Mutations in an antibody Fv designed against a Segetibacter DUF4440 protein

The target is a DUF4440 domain-containing protein from Segetibacter.

Target sequence: MRDKILIMLLMVSSISVNAQTFSVEERKVNEVIIKMFDGIAELDFSKISKNATKDMIVLESGAIWNLDSLTARLAPLKKTDFKRTNKLDFIKTEVKANTAWVYYNNTAEMLINGKPRNANWLESAVLVKEGNDWKIKLLHSTTVKPNK

Starting Fv, with each chain numbered sequentially: VH: DVQLQESGPSLVKPSQTLSLTCSVTGDSITSNAVSWIRKFPGNRLEYMGYVISSGNAHYNPSLKSRISITRDTSKNQYYLDLNSVTTEDTATYYCANGDEVYWGQGTLVTVSA VL: DIVLTQSPATLSVTPGNSVSLSCRASQSLKVLLHWYQQKSHESPRLLIKFGSTLQSGIPSRFSGSGSGTDFTLSINSVETEDFGMYFCQQTATKIDTFGGGTKLEIK

Predicted starting complex, target first:
Amino acid sequence: MRDKILIMLLMVSSISVNAQTFSVEERKVNEVIIKMFDGIAELDFSKISKNATKDMIVLESGAIWNLDSLTARLAPLKKTDFKRTNKLDFIKTEVKANTAWVYYNNTAEMLINGKPRNANWLESAVLVKEGNDWKIKLLHSTTVKPNK
Amino acid sequence: DVQLQESGPSLVKPSQTLSLTCSVTGDSITSNAVSWIRKFPGNRLEYMGYVISSGNAHYNPSLKSRISITRDTSKNQYYLDLNSVTTEDTATYYCANGDEVYWGQGTLVTVSA
Amino acid sequence: DIVLTQSPATLSVTPGNSVSLSCRASQSLKVLLHWYQQKSHESPRLLIKFGSTLQSGIPSRFSGSGSGTDFTLSINSVETEDFGMYFCQQTATKIDTFGGGTKLEIK
Repeated sequence: MRDKILIMLLMVSSISVNAQTFSVEERKVNEVIIKMFDGIAELDFSKISKNATKDMIVLESGAIWNLDSLTARLAPLKKTDFKRTNKLDFIKTEVKANTAWVYYNNTAEMLINGKPRNANWLESAVLVKEGNDWKIKLLHSTTVKPNK
Repeated sequence: DVQLQESGPSLVKPSQTLSLTCSVTGDSITSNAVSWIRKFPGNRLEYMGYVISSGNAHYNPSLKSRISITRDTSKNQYYLDLNSVTTEDTATYYCANGDEVYWGQGTLVTVSA
Repeated sequence: DIVLTQSPATLSVTPGNSVSLSCRASQSLKVLLHWYQQKSHESPRLLIKFGSTLQSGIPSRFSGSGSGTDFTLSINSVETEDFGMYFCQQTATKIDTFGGGTKLEIK
């Protein structure tokens, strides 16, 4: 009984070590992506635009969006019972000078007027540093189909 | 397609409550929100507020103490109540769906002694 | 507290000529600006959403441009059925607001 509890505590420590796989600068980059999706979930267009370059491009399902088309797609949700959560699982973040690359899994759980709409993506992003702030310049999503 | 139709009195006395009904028919892929908009003499439009499918309503701050927007999902009807009306509330009242693609025909309400 | 200023208030045009109608916002709307036409004794008709997206069933002589604070509705080769009121609407805030309108009339 005590040995099982001790093993679980050691596994928790291993999880903490894995959480430290990102450097300070890499965590700053990852946080920008987290804030972007928080802005989407909150329908907070100031938060969305603050974490993006003016010329940010999103590639999604064969379409090219910019901040304007993203805003146009999201804004009508203010007149719905909208809830969204995103779980981001960062796989790798690389930083070289003022440029960063990141790819991650993104799981969205959504309710729109009581109807669930769930999605899984494998995504990549390119970020640039503007002054002291990282900003998303390119976001690319590929849809991950659920198993039948 | 969605069809919306306003109904209610065409004449209301000052200090009374103006009560209008919006009846919605037709199958739609649009949101279940309904908006109320009015047009004053002189062609000025004012967005009054909207109600979403949960029954939560959002109001123009200029009207917030006098307005109530509600719905009856079993009848697919939406209601506007505007309390303590004055002659300045004389207008054509419209309901519209949430993305304002479909509008009712409008109903003129005159507030007069 | 967003103010939409439409200009001119009245625009007289001979059919066949092209016109541009202006809507200016007191703060950035991004692309959350929409255009409506309202003819006498009719309900408003949505023409353009999101600054430039032409709505289904609207003639291609109508176009919208702009983002942020300055928006333009253009009518190429005005036809007689185009006369009436034109309104811009913003949806950047929880409660929408409308501009004061431009009356398009025959010269």

All structures and outcomes described here are computed predictions, and none has been tested experimentally.

1. The first variant is light D96R. In the starting design, this CDR-L3 aspartate forms salt bridges with target K78 and K79. Predicted binding is much weaker, and the starting design remains the current lead. The variant has no reliable pose, so its contacts cannot be read. Arginine puts a positive charge beside the lysines, which probably turns attraction into repulsion.

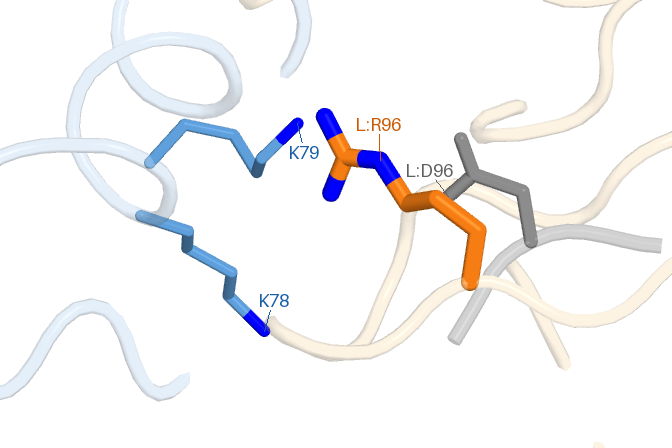
Light D96R near target K78 and K79, with the old side chain in gray, the new one in orange and the target's residues in blue. Throughout, dashed lines are the polar contacts of just the one model drawn; the text counts only contacts that most of the models share.

2. Light V31N changes a CDR-L1 valine that rests against target D68. This mutation is predicted to destabilize the complex severely and is dropped. No convincing bound arrangement emerges. Asparagine could in principle donate a hydrogen bond to an aspartate, but its amide may be costly to bury where a small nonpolar group fits.

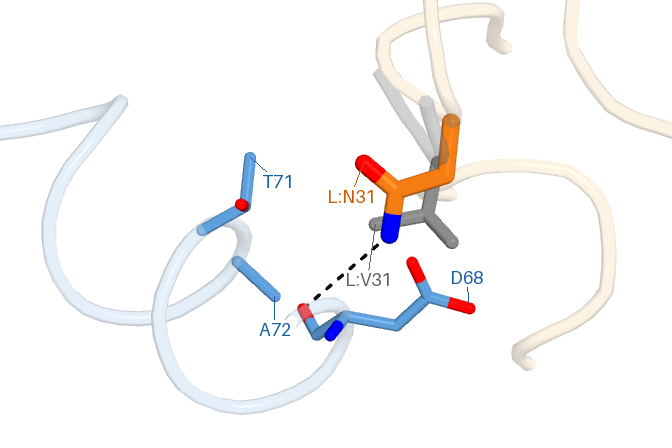
Light V31N with target D68, T71 and A72.

3. Light V31A and light F50Y are made together. The valine contacts target D68, and the CDR-L2 phenylalanine lies against target A72. The pair is predicted to bind more tightly and becomes the current lead. Both new residues keep those contacts. Elsewhere, heavy Y50 gains a hydrogen bond to the backbone of target K78, and light K30 now hydrogen bonds to target S49 and touches D68, while light D96 loses its salt bridge to target K79. A smaller side chain at light 31 may let the loop settle closer, and tyrosine adds a hydroxyl while keeping the ring, but neither mutation can be credited alone.

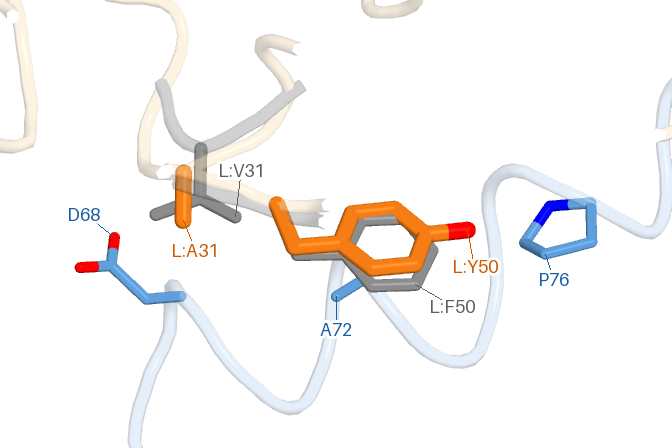
Light V31A and light F50Y with target D68, A72 and P76.

4. Heavy S54Y enlarges a CDR-H2 serine that sits against target D81. The variant comes out far behind in the prediction and is set aside. The tyrosine still touches target D81 and also reaches G114, but neighboring heavy S53 loses its hydrogen bond to target N113. The ring probably crowds a loop that fits best with a small residue here.

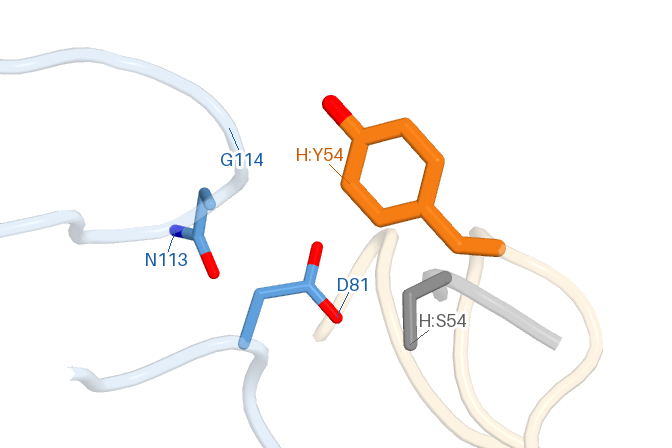
Heavy S54Y with target D81, N113 and G114.

5. In CDR-H2, heavy Y50V replaces a tyrosine that lies along target K78 and K79 and hydrogen bonds to the K78 backbone. Predicted binding is greatly reduced, so the tyrosine stays. The variant cannot be placed on the target with confidence. Valine is probably too short to support the aliphatic stems of the lysines, and it has no hydroxyl to offer the backbone.

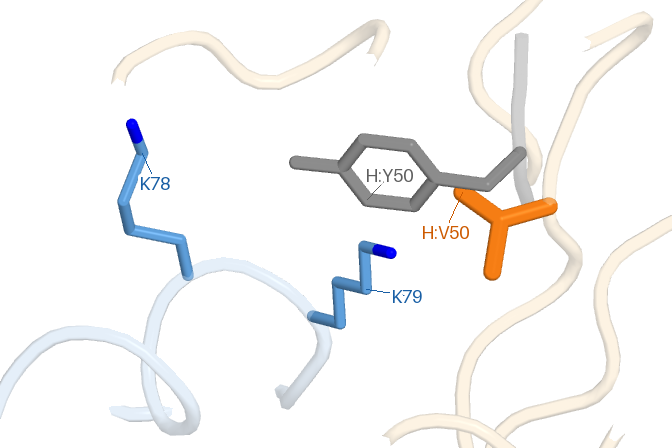
Heavy Y50V with target K78 and K79.

6. Heavy S35M alters a CDR-H1 serine that only grazes target K79. The variant is predicted to bind much more weakly and is not kept. Methionine makes no more contact than serine did. Light D96 regains its salt bridge to target K79, but the heavy G98 backbone loses its hydrogen bond to that lysine, and light K30 leaves target S49 and D68. The added bulk may disturb the pocket around the lysine and shift the whole pose.

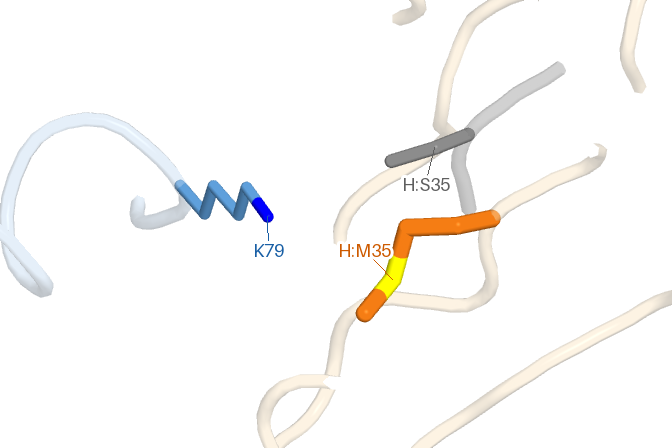
Heavy S35M beside target K79.

7. Heavy S53P substitutes a CDR-H2 serine that hydrogen bonds to target N113. Predicted binding is stronger, and this variant takes over as the current lead, retaining light A31 and Y50. Proline touches target N113 without the hydrogen bond. That exchange does not explain the gain by itself; one possibility is that proline restricts the loop to a shape suited to binding.

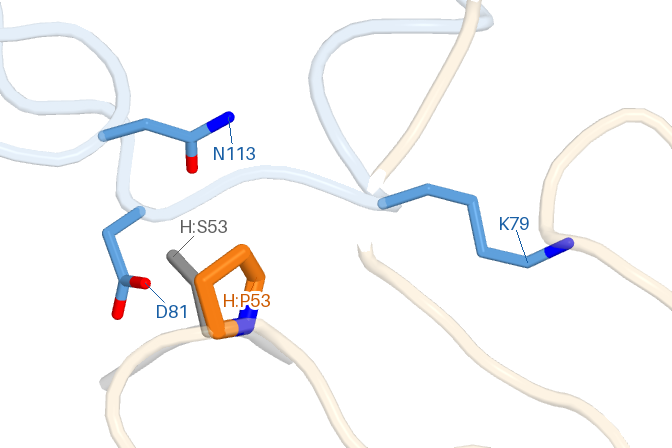
Heavy S53P with target K79, D81 and N113.

8. Heavy S54L returns to the neighboring serine, which in the current lead hydrogen bonds to target D81 through both its backbone and its side chain. The variant comes out behind in the prediction, and serine is retained. Leucine keeps the backbone bond and lies against target D81, but it cannot replace the hydroxyl. Heavy P53 moves from target N113 to D81, heavy I52 loses touch with D81, and heavy A33 gains a backbone hydrogen bond with target K79. As with tyrosine, a larger side chain seems to displace the loop, and a hydrocarbon is a poor partner for a carboxylate.

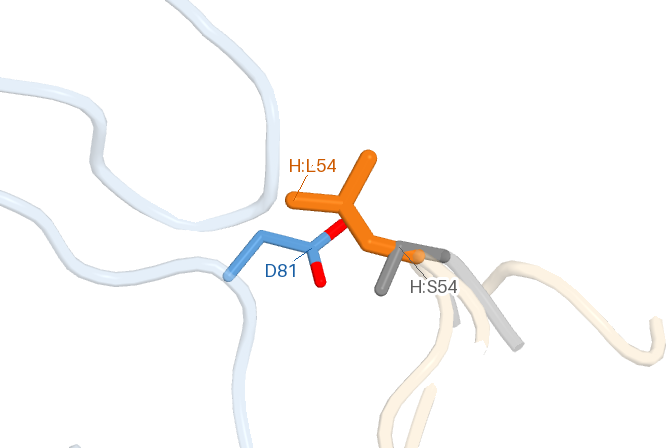
Heavy S54L beside target D81.

9. Heavy Y50A and heavy S54Q are combined, changing the tyrosine that supports target K78 and K79 and the serine that hydrogen bonds to target D81. Predicted binding falls sharply, and neither mutation is carried forward. There is no dependable pose to inspect. The earlier variants suggest that either losing the ring or enlarging the serine could be harmful, but their shares cannot be separated here.

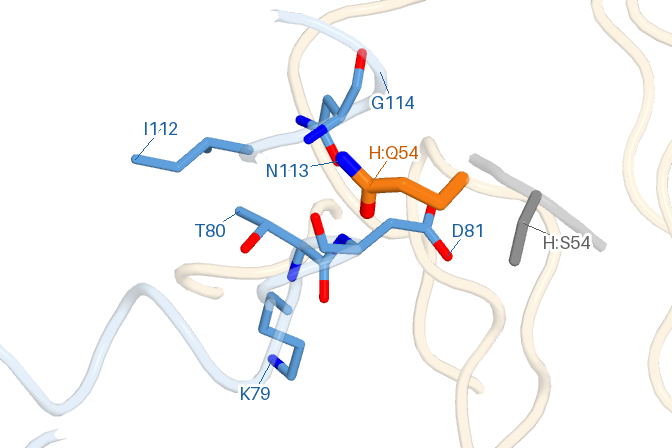
Heavy S54Q, with the variant laid onto the earlier design's pose, near target K79, T80, D81, I112, N113 and G114.

10. Light T93D introduces a negative charge in CDR-L3, where the threonine's backbone hydrogen bonds to target K78. The mutation is predicted to destabilize the complex considerably and is discarded. The backbone bond survives, but the aspartate forms no salt bridge. Light T91 loses a hydrogen bond to target K78 and light K30 loses its contacts with target S49 and D68, although light D96 again pairs with target K79. An unpaired carboxylate may unsettle the loop, even with lysines nearby.

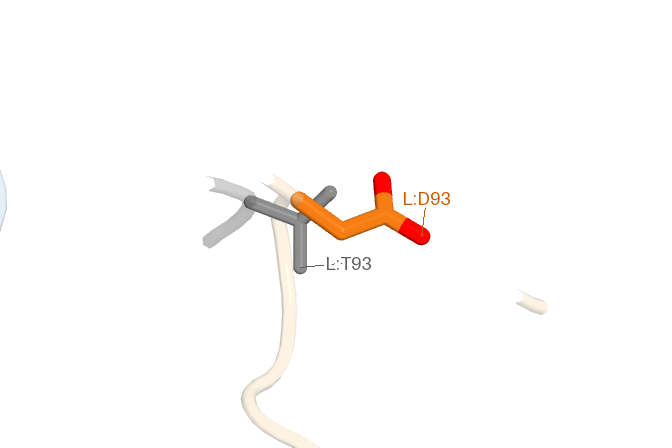
Close-up of light T93D, with no target residue near enough to be drawn.

11. Heavy A33D places an acid in CDR-H1, where alanine lies against target K79. This variant is predicted to bind far more weakly, leaving the current lead in place. The aspartate touches the lysine without forming a salt bridge. Heavy D99 forms one instead, the heavy G98 backbone loses its bond to target K79, and heavy P53 shifts from target N113 to D81. Heavy 33 probably faces the nonpolar stem of the lysine, where a charge would be poorly accommodated.

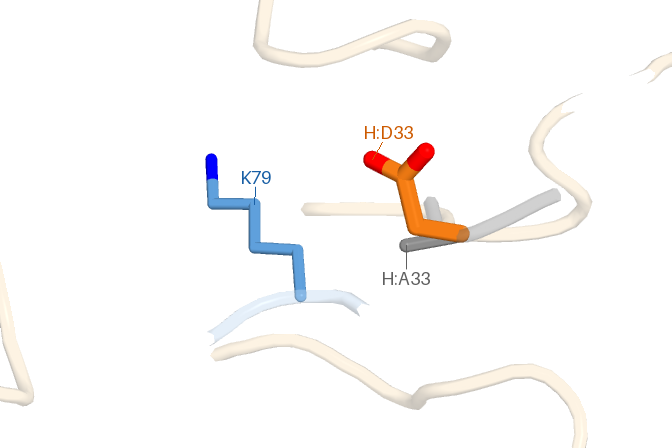
Heavy A33D beside target K79.

12. Light Y50I is paired with light A92Y. In the current lead, light Y50 contacts target A72 and hydrogen bonds to its backbone, while light A92 in CDR-L3 just brushes target F45. Predicted binding is essentially unchanged, and the pair is not adopted. Isoleucine keeps the contact with target A72 without the hydrogen bond, and the new tyrosine lies against target F45 and bonds to its backbone. Light K30 reaches target L67 and light D96 pairs with K79, while heavy P53 leaves target N113 and light T91 loses a bond to K78. Gains and losses may cancel, though each mutation could also be neutral.

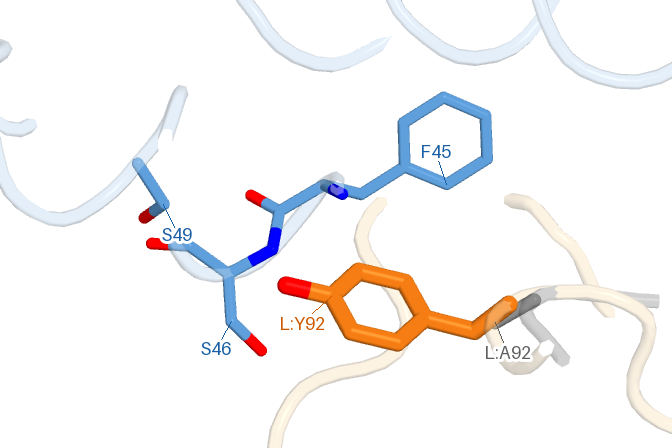
Light A92Y with target F45, S46 and S49.

13. Heavy E100F replaces the CDR-H3 glutamate that forms a salt bridge with target K79. Predicted binding is much reduced, and the glutamate is kept. Phenylalanine scarcely reaches the lysine, which also loses its hydrogen bonds to heavy Y47 and the heavy G98 backbone. Light K30 leaves target D68. New bonds from light D96 to target K79 and from the light A92 backbone to target K78 do not appear to compensate. The glutamate probably holds the lysine's charged tip among its other partners.

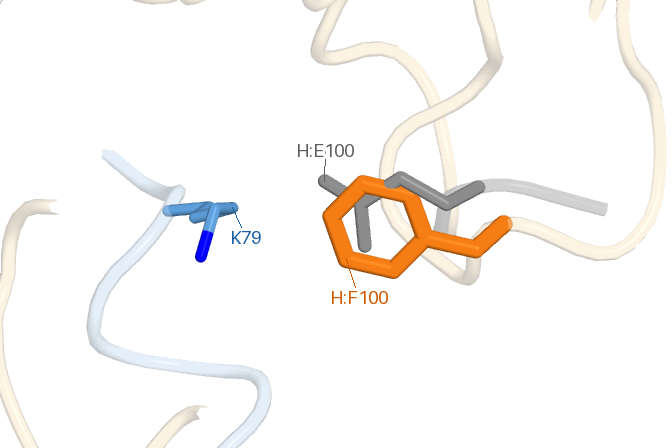
Heavy E100F beside target K79.

14. Light K30F changes a CDR-L1 lysine that hydrogen bonds to target S49 and touches D68. The variant comes out ahead in the prediction and becomes the current lead. The ring nestles among target F45, S49, L67, D68 and T71. Covering this partly hydrophobic helical surface probably outweighs the lost serine bond, along with the loss of the heavy P53 contact with target N113 and of a light T91 hydrogen bond to target K78.

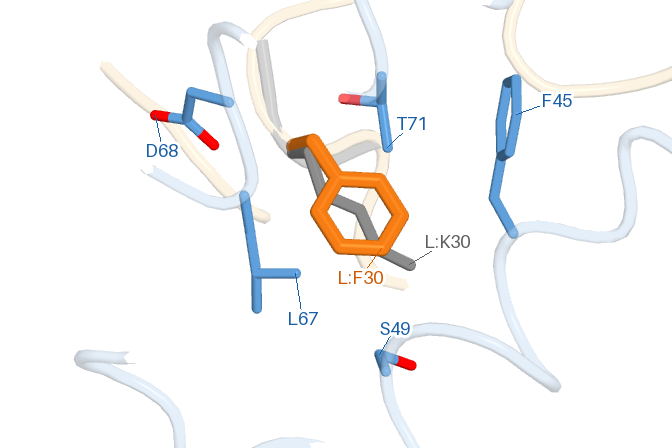
Light K30F with target F45, S49, L67, D68 and T71.

The best design overall carries heavy S53P and light K30F, V31A and F50Y. It is predicted to bind much more tightly than the starting design, and its interface is modelled with confidence.

Final sequence: VH: DVQLQESGPSLVKPSQTLSLTCSVTGDSITSNAVSWIRKFPGNRLEYMGYVIPSGNAHYNPSLKSRISITRDTSKNQYYLDLNSVTTEDTATYYCANGDEVYWGQGTLVTVSA VL: DIVLTQSPATLSVTPGNSVSLSCRASQSLFALLHWYQQKSHESPRLLIKYGSTLQSGIPSRFSGSGSGTDFTLSINSVETEDFGMYFCQQTATKIDTFGGGTKLEIK

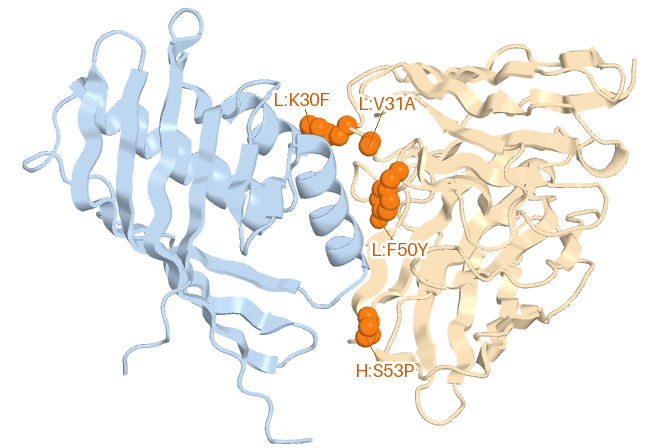
The final complex, with the target in pale blue, the binder in pale orange and the side chains that differ from the start as orange spheres.

The predictions favor a binder organized around target K78 and K79. Acids at light 96 and heavy 100 pair with K78 and K79 respectively, the backbones of light T91, light T93 and heavy G98 supply hydrogen bonds, and heavy Y47 also bonds to K79. Tyrosine at heavy 50 supports the lysines, while alanine at heavy 33 and serine at heavy 35 leave them room. Near target D81, the preferred arrangement is a small hydrogen-bonding serine at heavy 54 next to proline at heavy 53, with heavy I52 providing nonpolar contact. On the helical surface around target F45, L67 and T71, the predictions favor phenylalanine at light 30, accompanied by light L32 and the pairing of light A31 with light Y50. They disfavor removing the paired acids, adding acids at heavy 33 or light 93, shrinking heavy 50, enlarging heavy 35 or 54, and placing asparagine at light 31.